# A minibinder against the P22 tailspike N-terminal domain

## The starting design

The target was the N-terminal domain of a bacteriophage P22 tailspike from an uncultured Caudovirales phage.

Target sequence: MSALSVEPPYPAFADADGQPLEDGYIWIGTVNLNPITNPIVAYWDDALTITAVQPIRTSGGYPVYQGTPSRIYTNSDYSIQVQNKNATVVYTSLNGNAFPGSAGNLFANATGTGTQTVFSVAFVPSLIYINGVYQNQNTYTLAGGNVTFSQAPPFNSIIEFVF

Starting binder, 85 residues: DILKKLFSEIEGIEFIEERPLNEKNILYEFKDKEKGYDYYVVHLPDEKKAFIVKKKDGIEKDFLLEDVDENNPDKIEERIKEVLK

Computed backbone of the complex, before any changes:
């Protein structure tokens, strides 16, 4: 899958009537818990260096950081609650990261043992990373529902199969 | 904090915990042992607002309090009593 999707640059939030959410409240919290009372750290940047004070406010339907439409980042799964200016819930999710995505962006993880070279996979991976390091495709073979590495992934390493 | 004081002064309401949620906002937890409610009060001092989550048996109800500052104690107390109903 080589196509790139065109995405809006910022998330857009609507009220219950479909109008841009103005002066809303966005709460981001621990998966399966009420985010108002169980917040997690959210960020304004993809490097996760600029923390977002919650509740995150909206203007013109967009989350705002210092008056500017911005994108919200987390380093984990999360719950979310969105409220209008009167604190009426617009929508909520106990796991906001559970959106049905493109079928082409599935992931599976395995743990390296330091000795195991053969790993069973449900699909043929397009890319493999070990501890975030891209593995050149000539360092492993794919056959019969298995990935076979030329050298065993290190003990406790995180192997990520991107499908 | 006016919210902590007013909630703590109500008969039957027990203060459980206070913790910062972030550098600006504070959560207070109270319990009504007789009625079995838990109250989570999130104070937003810069906005002079508070969010109250009232919880019993896994059911939660949210309330917004506006004009939360020390100059409005009677108004805040009236709103709190409505939440406690």
């Amino acid at each position: 899958m080589s196509a790139l999707s065109v995405e809006p640059p910022y998330p857009a939030f609507a009220d219950a009537d479909g109008q841009p959410l103005e002066d809303g409240y966005i709460w981001i919290g621990t998966v399966n818990l009420n985010p108002i009372t169980n917040p997690i750290v959210a960020y304004w940047d993809d490097a996760l260096t600029i923390t977002a004070v919650q509740p995150i406010r909206t203007s013109g339907g967009y989350p705002v950081y210092q008056g500017t439409p911005s994108r919200i980042y987390t380093n984990s799964d999360y719950s979310i609650q969105v409220q209008n200016k009167n604190a009426t819930v617009v929508y909520t999710s106990l796991n906001g990261n559970a959106f049905p995505g493109s079928a082409g962006n599935l992931f599976a993880n395995a743990t390296g043992t330091g000795t195991q070279t053969v790993f069973s996979v449900a699909f043929v991976p397009s890319l493999i990373y070990i501890n975030g390091v891209y593995q050149n495709q000539n360092t492993y073979t794919l056959a019969g529902g298995n990935v076979t590495f030329s050298q065993a992934p290190p003990f406790n390493s995180i192997i990520e199969f991107v499908f | 904090d006016i919210l902590k004081k007013l909630f703590s002064e109500i008969e039957g309401i027990e203060f459980i915990e206070e913790r910062p949620l972030n550098e600006k906002n504070i959560l207070y937890e109270f319990k009504d042992k007789e009625k079995g409610y838990d109250y989570y009060v999130v104070h937003l001092p810069d906005e002079k607002k508070a969010f109250i989550v009232k919880k019993k048996d896994g059911i939660e109800k949210d309330f917004l309090l506006e004009d939360v500052d020390e100059n409005n104690p009677d108004k805040i107390e009236e709103r709190i009593k409505e939440v406690l109903k």

All structures and binding effects described here came from computation, not experiment.

The binder met the target mainly through side chains on five strands. Its Val42, Phe51 and Val53 lay across the target's Tyr25, Trp27, Ile36 and Thr37. Binder Arg19, Asn22 and Asn25 hydrogen-bonded to the target backbone, and binder Glu47 paired with target Arg57. Each variant was compared with the baseline, meaning the best design up to that point.

## The third and fifth strands

The first substitution was leucine 44 to serine, where the binder's leucine had rested on target Pro55. The predicted binding verdict was that it worsened. The variant could not be placed reliably on the target, so its contacts were uncertain. A small polar serine was probably a poor replacement for a hydrocarbon cover over the proline ring.

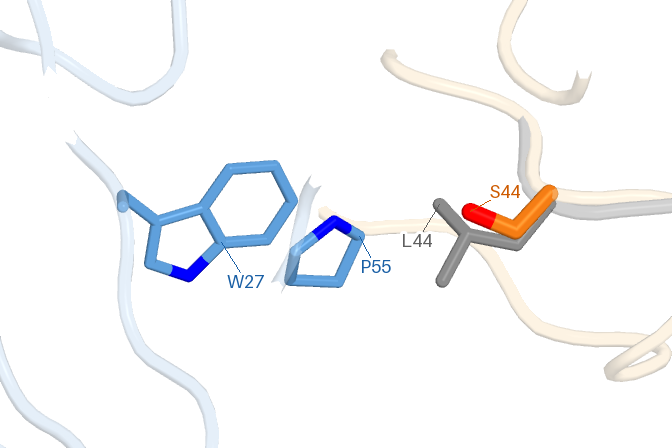
Leucine 44 to serine, overlaid on the earlier pose near Trp27 and Pro55, with the old side chain gray, the new one orange and target residues blue. Each close-up shows one of several predicted models, with close polar atoms joined by dashes; only those that persist from model to model count as bonds in the text.

Aspartate 62 to glutamine changed a binder residue that only grazed the target's Ile36, Gln81, Gln83 and Val89. This was predicted to be a better binder, and it became the baseline. The glutamine hydrogen-bonded to target Asn34 and Gln81. An uncharged side chain may have suited this partly hydrophobic spot better than a carboxylate, which is costly to strip of water.

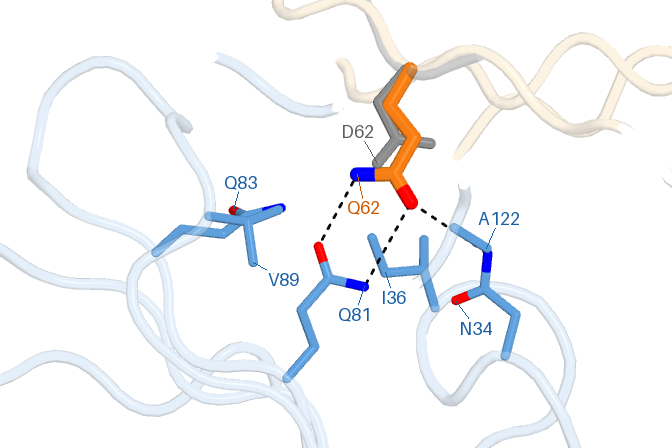
Aspartate 62 to glutamine near target Asn34, Ile36, Gln81 and Gln83, with the old binder overlaid on the new pose.

## The fourth strand and the adjoining loop

Phenylalanine 51 to leucine replaced a binder ring that lay against target Tyr25, Trp27 and Ala87. Affinity was estimated to be far lower than the baseline's. Leucine touched Trp27 and Ile36 but no longer reached Tyr25 or Ala87. Binder Val53 also lost target Ile36, and binder Gln62 lost its bond to target Asn34. The broad, flat ring seemed necessary to span this aromatic patch.

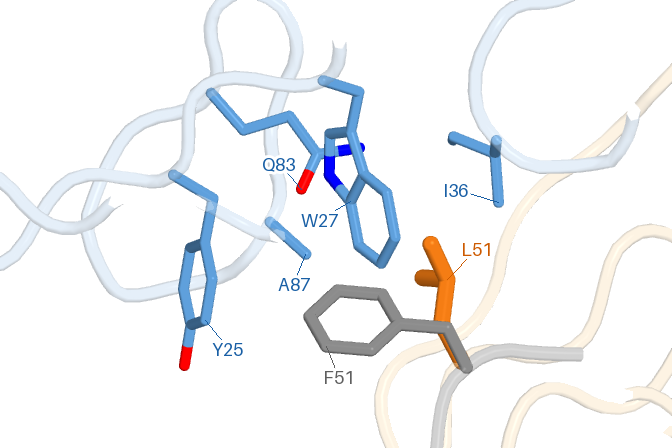
Phenylalanine 51 to leucine beside target Tyr25, Trp27, Ile36 and Ala87.

Phenylalanine 51 to lysine altered the same contact with target Tyr25, Trp27 and Ala87. Its computed effect on binding was strongly detrimental, and no dependable pose emerged. Lysine can sit against aromatic rings, but here it presumably lacked the needed shape and put a charge on a largely nonpolar surface.

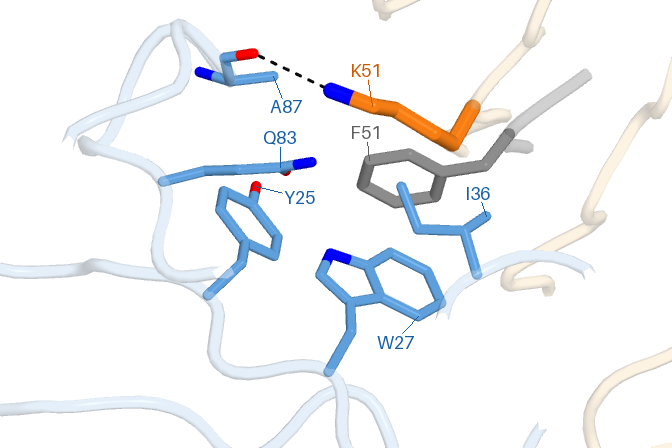
Phenylalanine 51 to lysine beside target Tyr25, Trp27, Ile36 and Ala87.

Glutamate 47 to asparagine changed the binder loop residue that formed a salt bridge with target Arg57. Calculations indicated that it strongly disfavored complex formation. The shorter, neutral asparagine hardly reached the arginine. Binder Leu27 gained contact with target Thr37, and binder Lys49 no longer sat near the like charge of Arg57, but apparently neither made up for the lost ion pair.

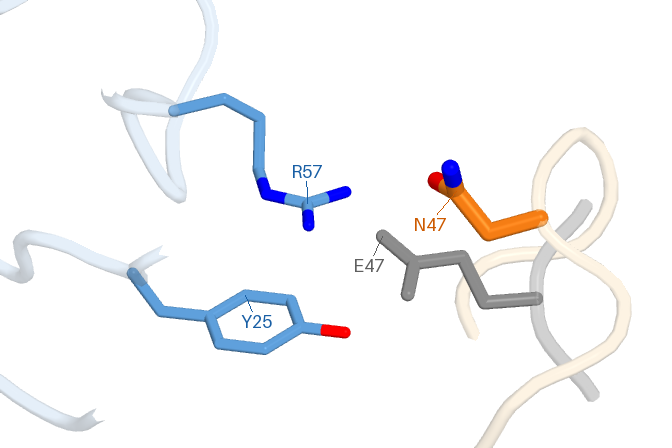
Glutamate 47 to asparagine near target Tyr25 and Arg57.

## The outer strands

Arginine 19 to glutamate reversed the charge of a binder residue that hydrogen-bonded to the backbone of target Thr37. Binding was predicted to persist essentially unchanged, and the baseline was kept. The glutamate found no lasting partner, and binder Asn22 lost its bond to the backbone of target Gln54. Both bonds seemed dispensable, perhaps because water could replace them.

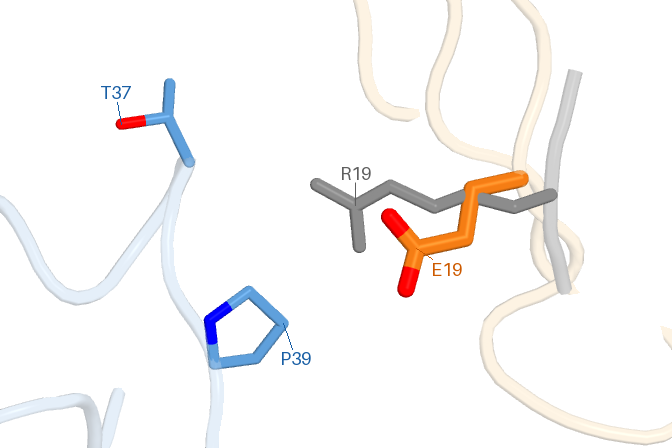
Arginine 19 to glutamate near target Thr37 and Pro39.

Leucine 64 to phenylalanine enlarged a binder side chain that sat against target Asn86 and Ala87. The computed verdict was improved binding, and this variant became the baseline, retaining Gln62. The ring kept both contacts and also reached target Tyr25. Extending the packing to that aromatic neighbor was the likely benefit.

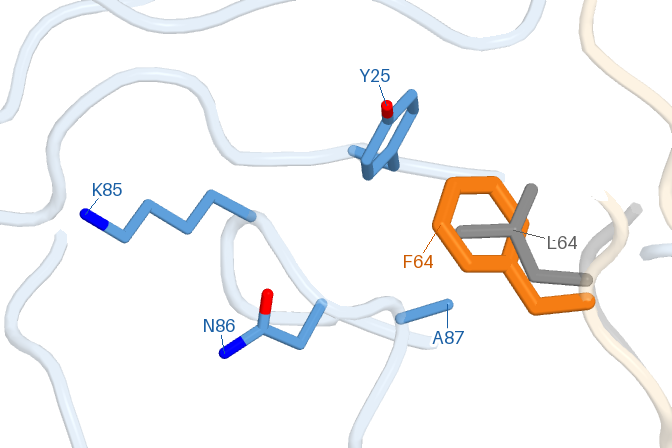
Leucine 64 to phenylalanine beside target Tyr25, Asn86 and Ala87.

Asparagine 22 to histidine concerned a binder residue that, in this baseline, leaned on target Val53. The variant was predicted to be on par with the baseline and was not kept. Histidine made the same contact, while binder Leu21 slipped off target Pro39. The larger side chain apparently offered nothing extra.

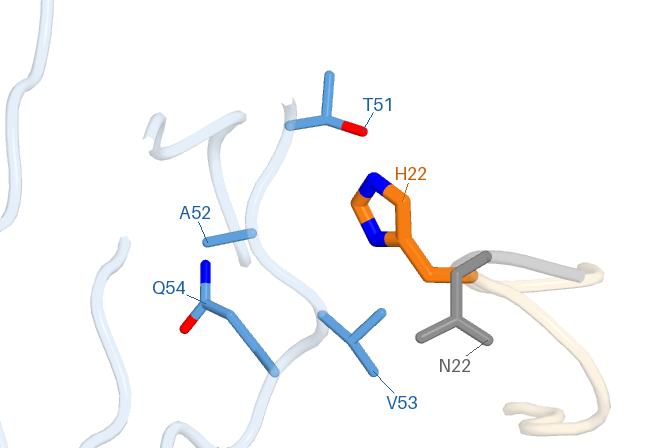
Asparagine 22 to histidine near target Val53 and Gln54.

Glutamate 60 to alanine shortened a binder side chain that both lay against target Asn34 and hydrogen-bonded to it. Estimated affinity fell below the baseline's. Alanine made no persistent contact with the target. The loss probably reflected the missing bond, the missing packing or both.

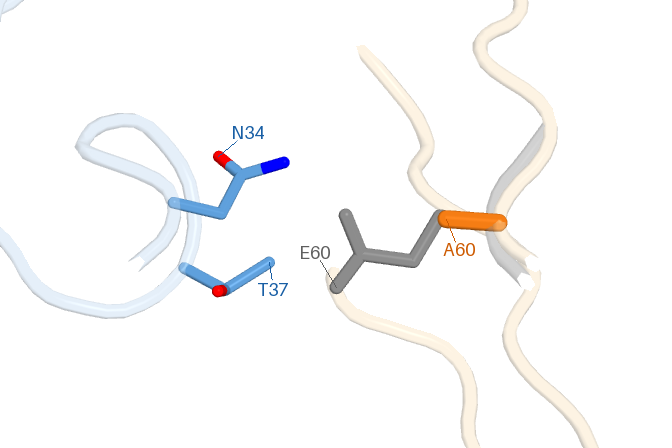
Glutamate 60 to alanine near target Asn34 and Thr37.

Glutamine 62 to isoleucine replaced a binder amide that was then hydrogen-bonded to target Gln81. The modelled effect on binding was neutral, so glutamine stayed. Isoleucine settled against target Ile36, while binder Lys24 gained contact with target Val53 and binder Leu27 with target Thr37. Nonpolar packing could apparently stand in for hydrogen bonding, suggesting that the earlier gain here owed something to removing aspartate's charge.

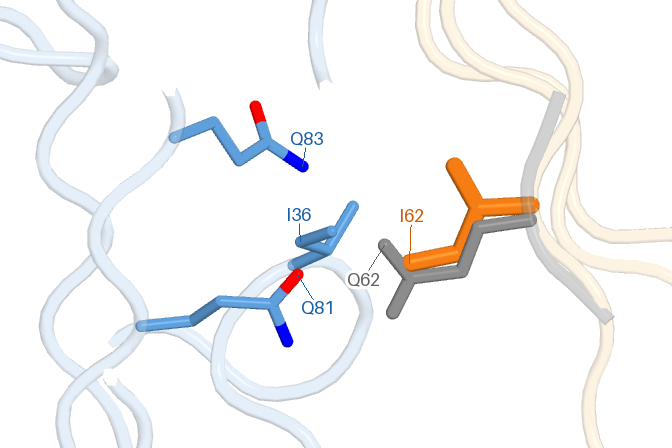
Glutamine 62 to isoleucine near target Ile36, Gln81 and Gln83, with the old binder overlaid on the new pose.

Phenylalanine 64 to tyrosine added a hydroxyl to the binder ring touching target Tyr25, Asn86 and Ala87. Calculations indicated that it was neutral toward complex formation, and phenylalanine was retained. Tyrosine kept the Asn86 and Ala87 contacts but met Tyr25 through a hydrogen bond, and binder Lys24 picked up target Val53. Either way of engaging Tyr25 seemed to serve about equally.

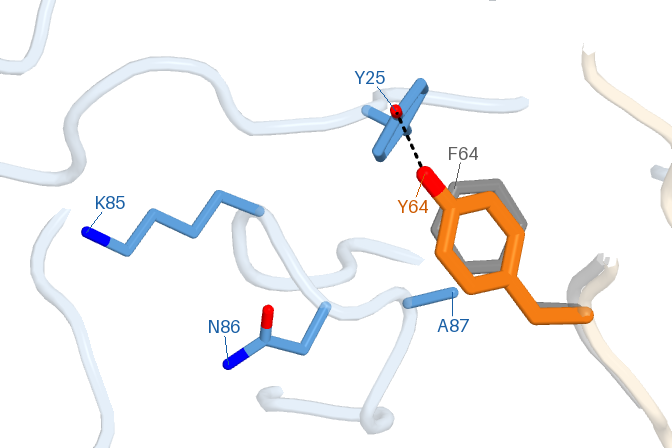
Phenylalanine 64 to tyrosine beside target Tyr25, Asn86 and Ala87, with the old binder overlaid on the new pose.

## Around target Trp27 and Ile36

Leucine 21 to tyrosine changed a first-strand binder residue that had rested on target Pro39. Predicted binding improved greatly, and the variant became the baseline, carrying Gln62 and Phe64 with it. Tyrosine lay against the target's Trp27, Ile36, Pro39 and Gln54 and hydrogen-bonded to the Ile36 backbone. Binder Lys24 also gained target Val53. The ring probably filled space that leucine had left open, with its hydroxyl anchoring it.

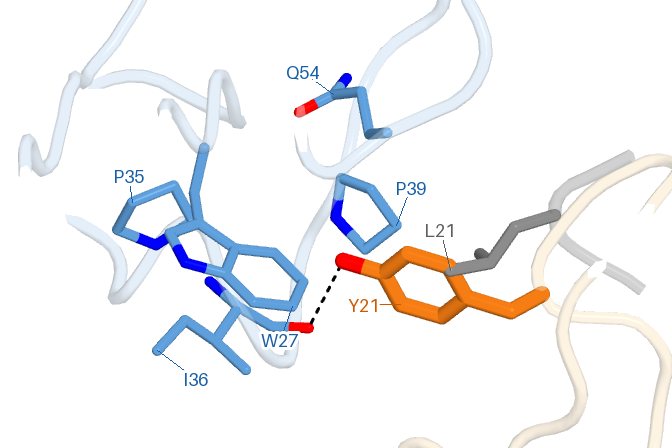
Leucine 21 to tyrosine among target Trp27, Ile36, Pro39 and Gln54.

Tyrosine 21 to tryptophan replaced that binder ring, with its packing and its bond to the target's Ile36 backbone. The computed verdict was much worse binding. Tryptophan touched the same residues but lacked the hydrogen bond. Binder Glu23 and Lys24 came off target Val53, while binder Asn22 moved onto it. Aromatic contact alone appeared insufficient: the hydroxyl probably mattered, and the extra bulk may have shifted the neighboring loop.

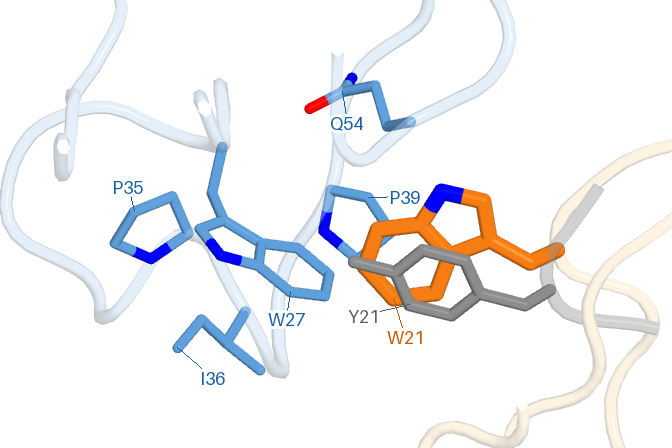
Tyrosine 21 to tryptophan among target Trp27, Ile36, Pro39 and Gln54.

Valine 53 to alanine trimmed the binder side chain that nestled against target Ile36 and Thr37. This was predicted to be a far poorer binder than the baseline. Alanine only brushed target Asn34 and Thr37. Binder Asn22 gained packing on target Val53 and Gln54, and binder Lys24 lost its contact there. Removing valine's methyl groups likely left a gap over Ile36.

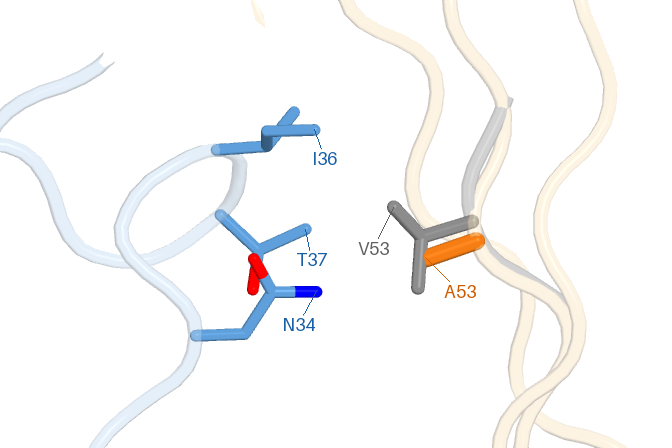
Binder valine 53 to alanine near target Asn34, Ile36 and Thr37.

## The loops at the target's rim

Lysine 24 to arginine exchanged a binder loop residue lying against target Val53. Affinity was estimated to be close to the baseline's, and lysine stayed. Arginine kept the contact, plausibly because both side chains offer a similar aliphatic stem.

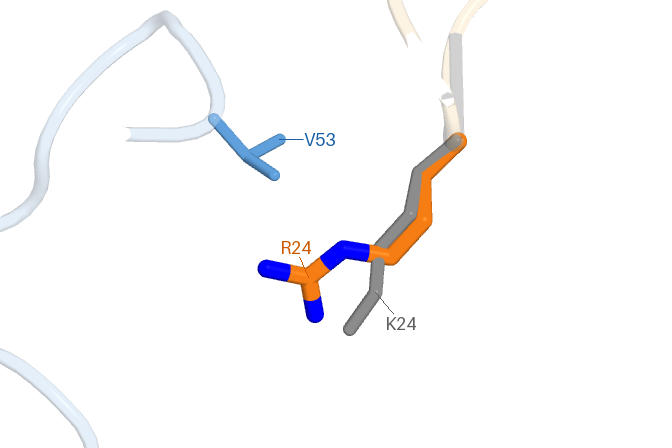
Lysine 24 to arginine beside target Val53, with the old binder overlaid on the new pose.

Phenylalanine 64 to tryptophan enlarged the binder ring that spanned target Tyr25, Asn86 and Ala87. The predicted effect on binding was detrimental. Tryptophan held Asn86 and Ala87 but lost Tyr25. Like leucine, it failed to engage the residue that phenylalanine and tyrosine both reached, which probably explained the drop.

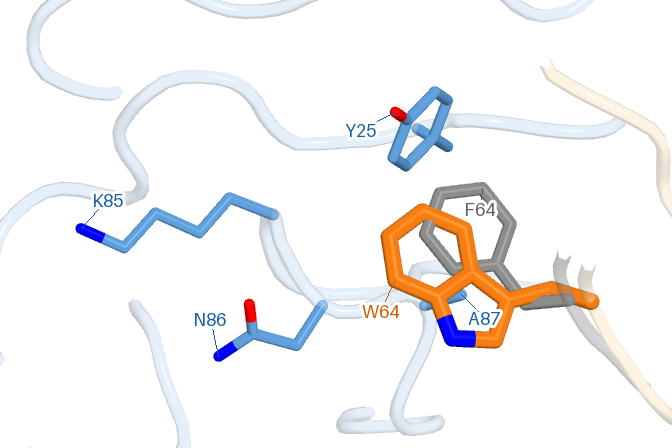
Phenylalanine 64 to tryptophan beside target Tyr25, Asn86 and Ala87.

## The resulting design

The best design combined aspartate 62 to glutamine, leucine 64 to phenylalanine and leucine 21 to tyrosine. It was predicted to bind far better than the starting design, with a confidently modelled interface.

Final binder: DILKKLFSEIEGIEFIEERPYNEKNILYEFKDKEKGYDYYVVHLPDEKKAFIVKKKDGIEKQFFLEDVDENNPDKIEERIKEVLK

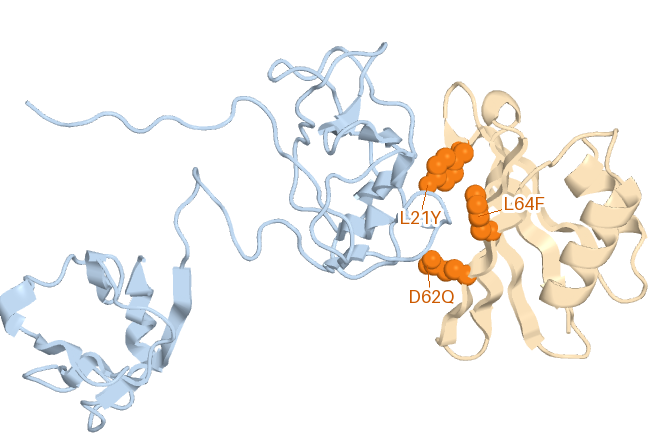
The whole final complex, with the target pale blue, the binder pale orange and the side chains that differ from the start as orange spheres.

## What the target wanted

The predictions favored well-fitted rings around the target's Tyr25, Trp27 and Ile36. On the binder, that meant phenylalanine at 51, tyrosine at 21 with its bond to the target backbone, and phenylalanine or tyrosine at 64. Binder Val53 supplied hydrophobic cover for target Ile36 and Thr37, as binder Leu44 did for target Pro55.

Among polar contacts, the predictions favored binder Glu47 opposite target Arg57 and binder Glu60 against target Asn34. Binder position 62 did better uncharged, as glutamine or isoleucine, while positions 19, 22 and 24 each tolerated the one substitution tried.

The changes to avoid, by these calculations, were tryptophan at binder positions 21 or 64, non-aromatic residues at 51, smaller side chains at 44, 53 or 60, and loss of the acid at 47.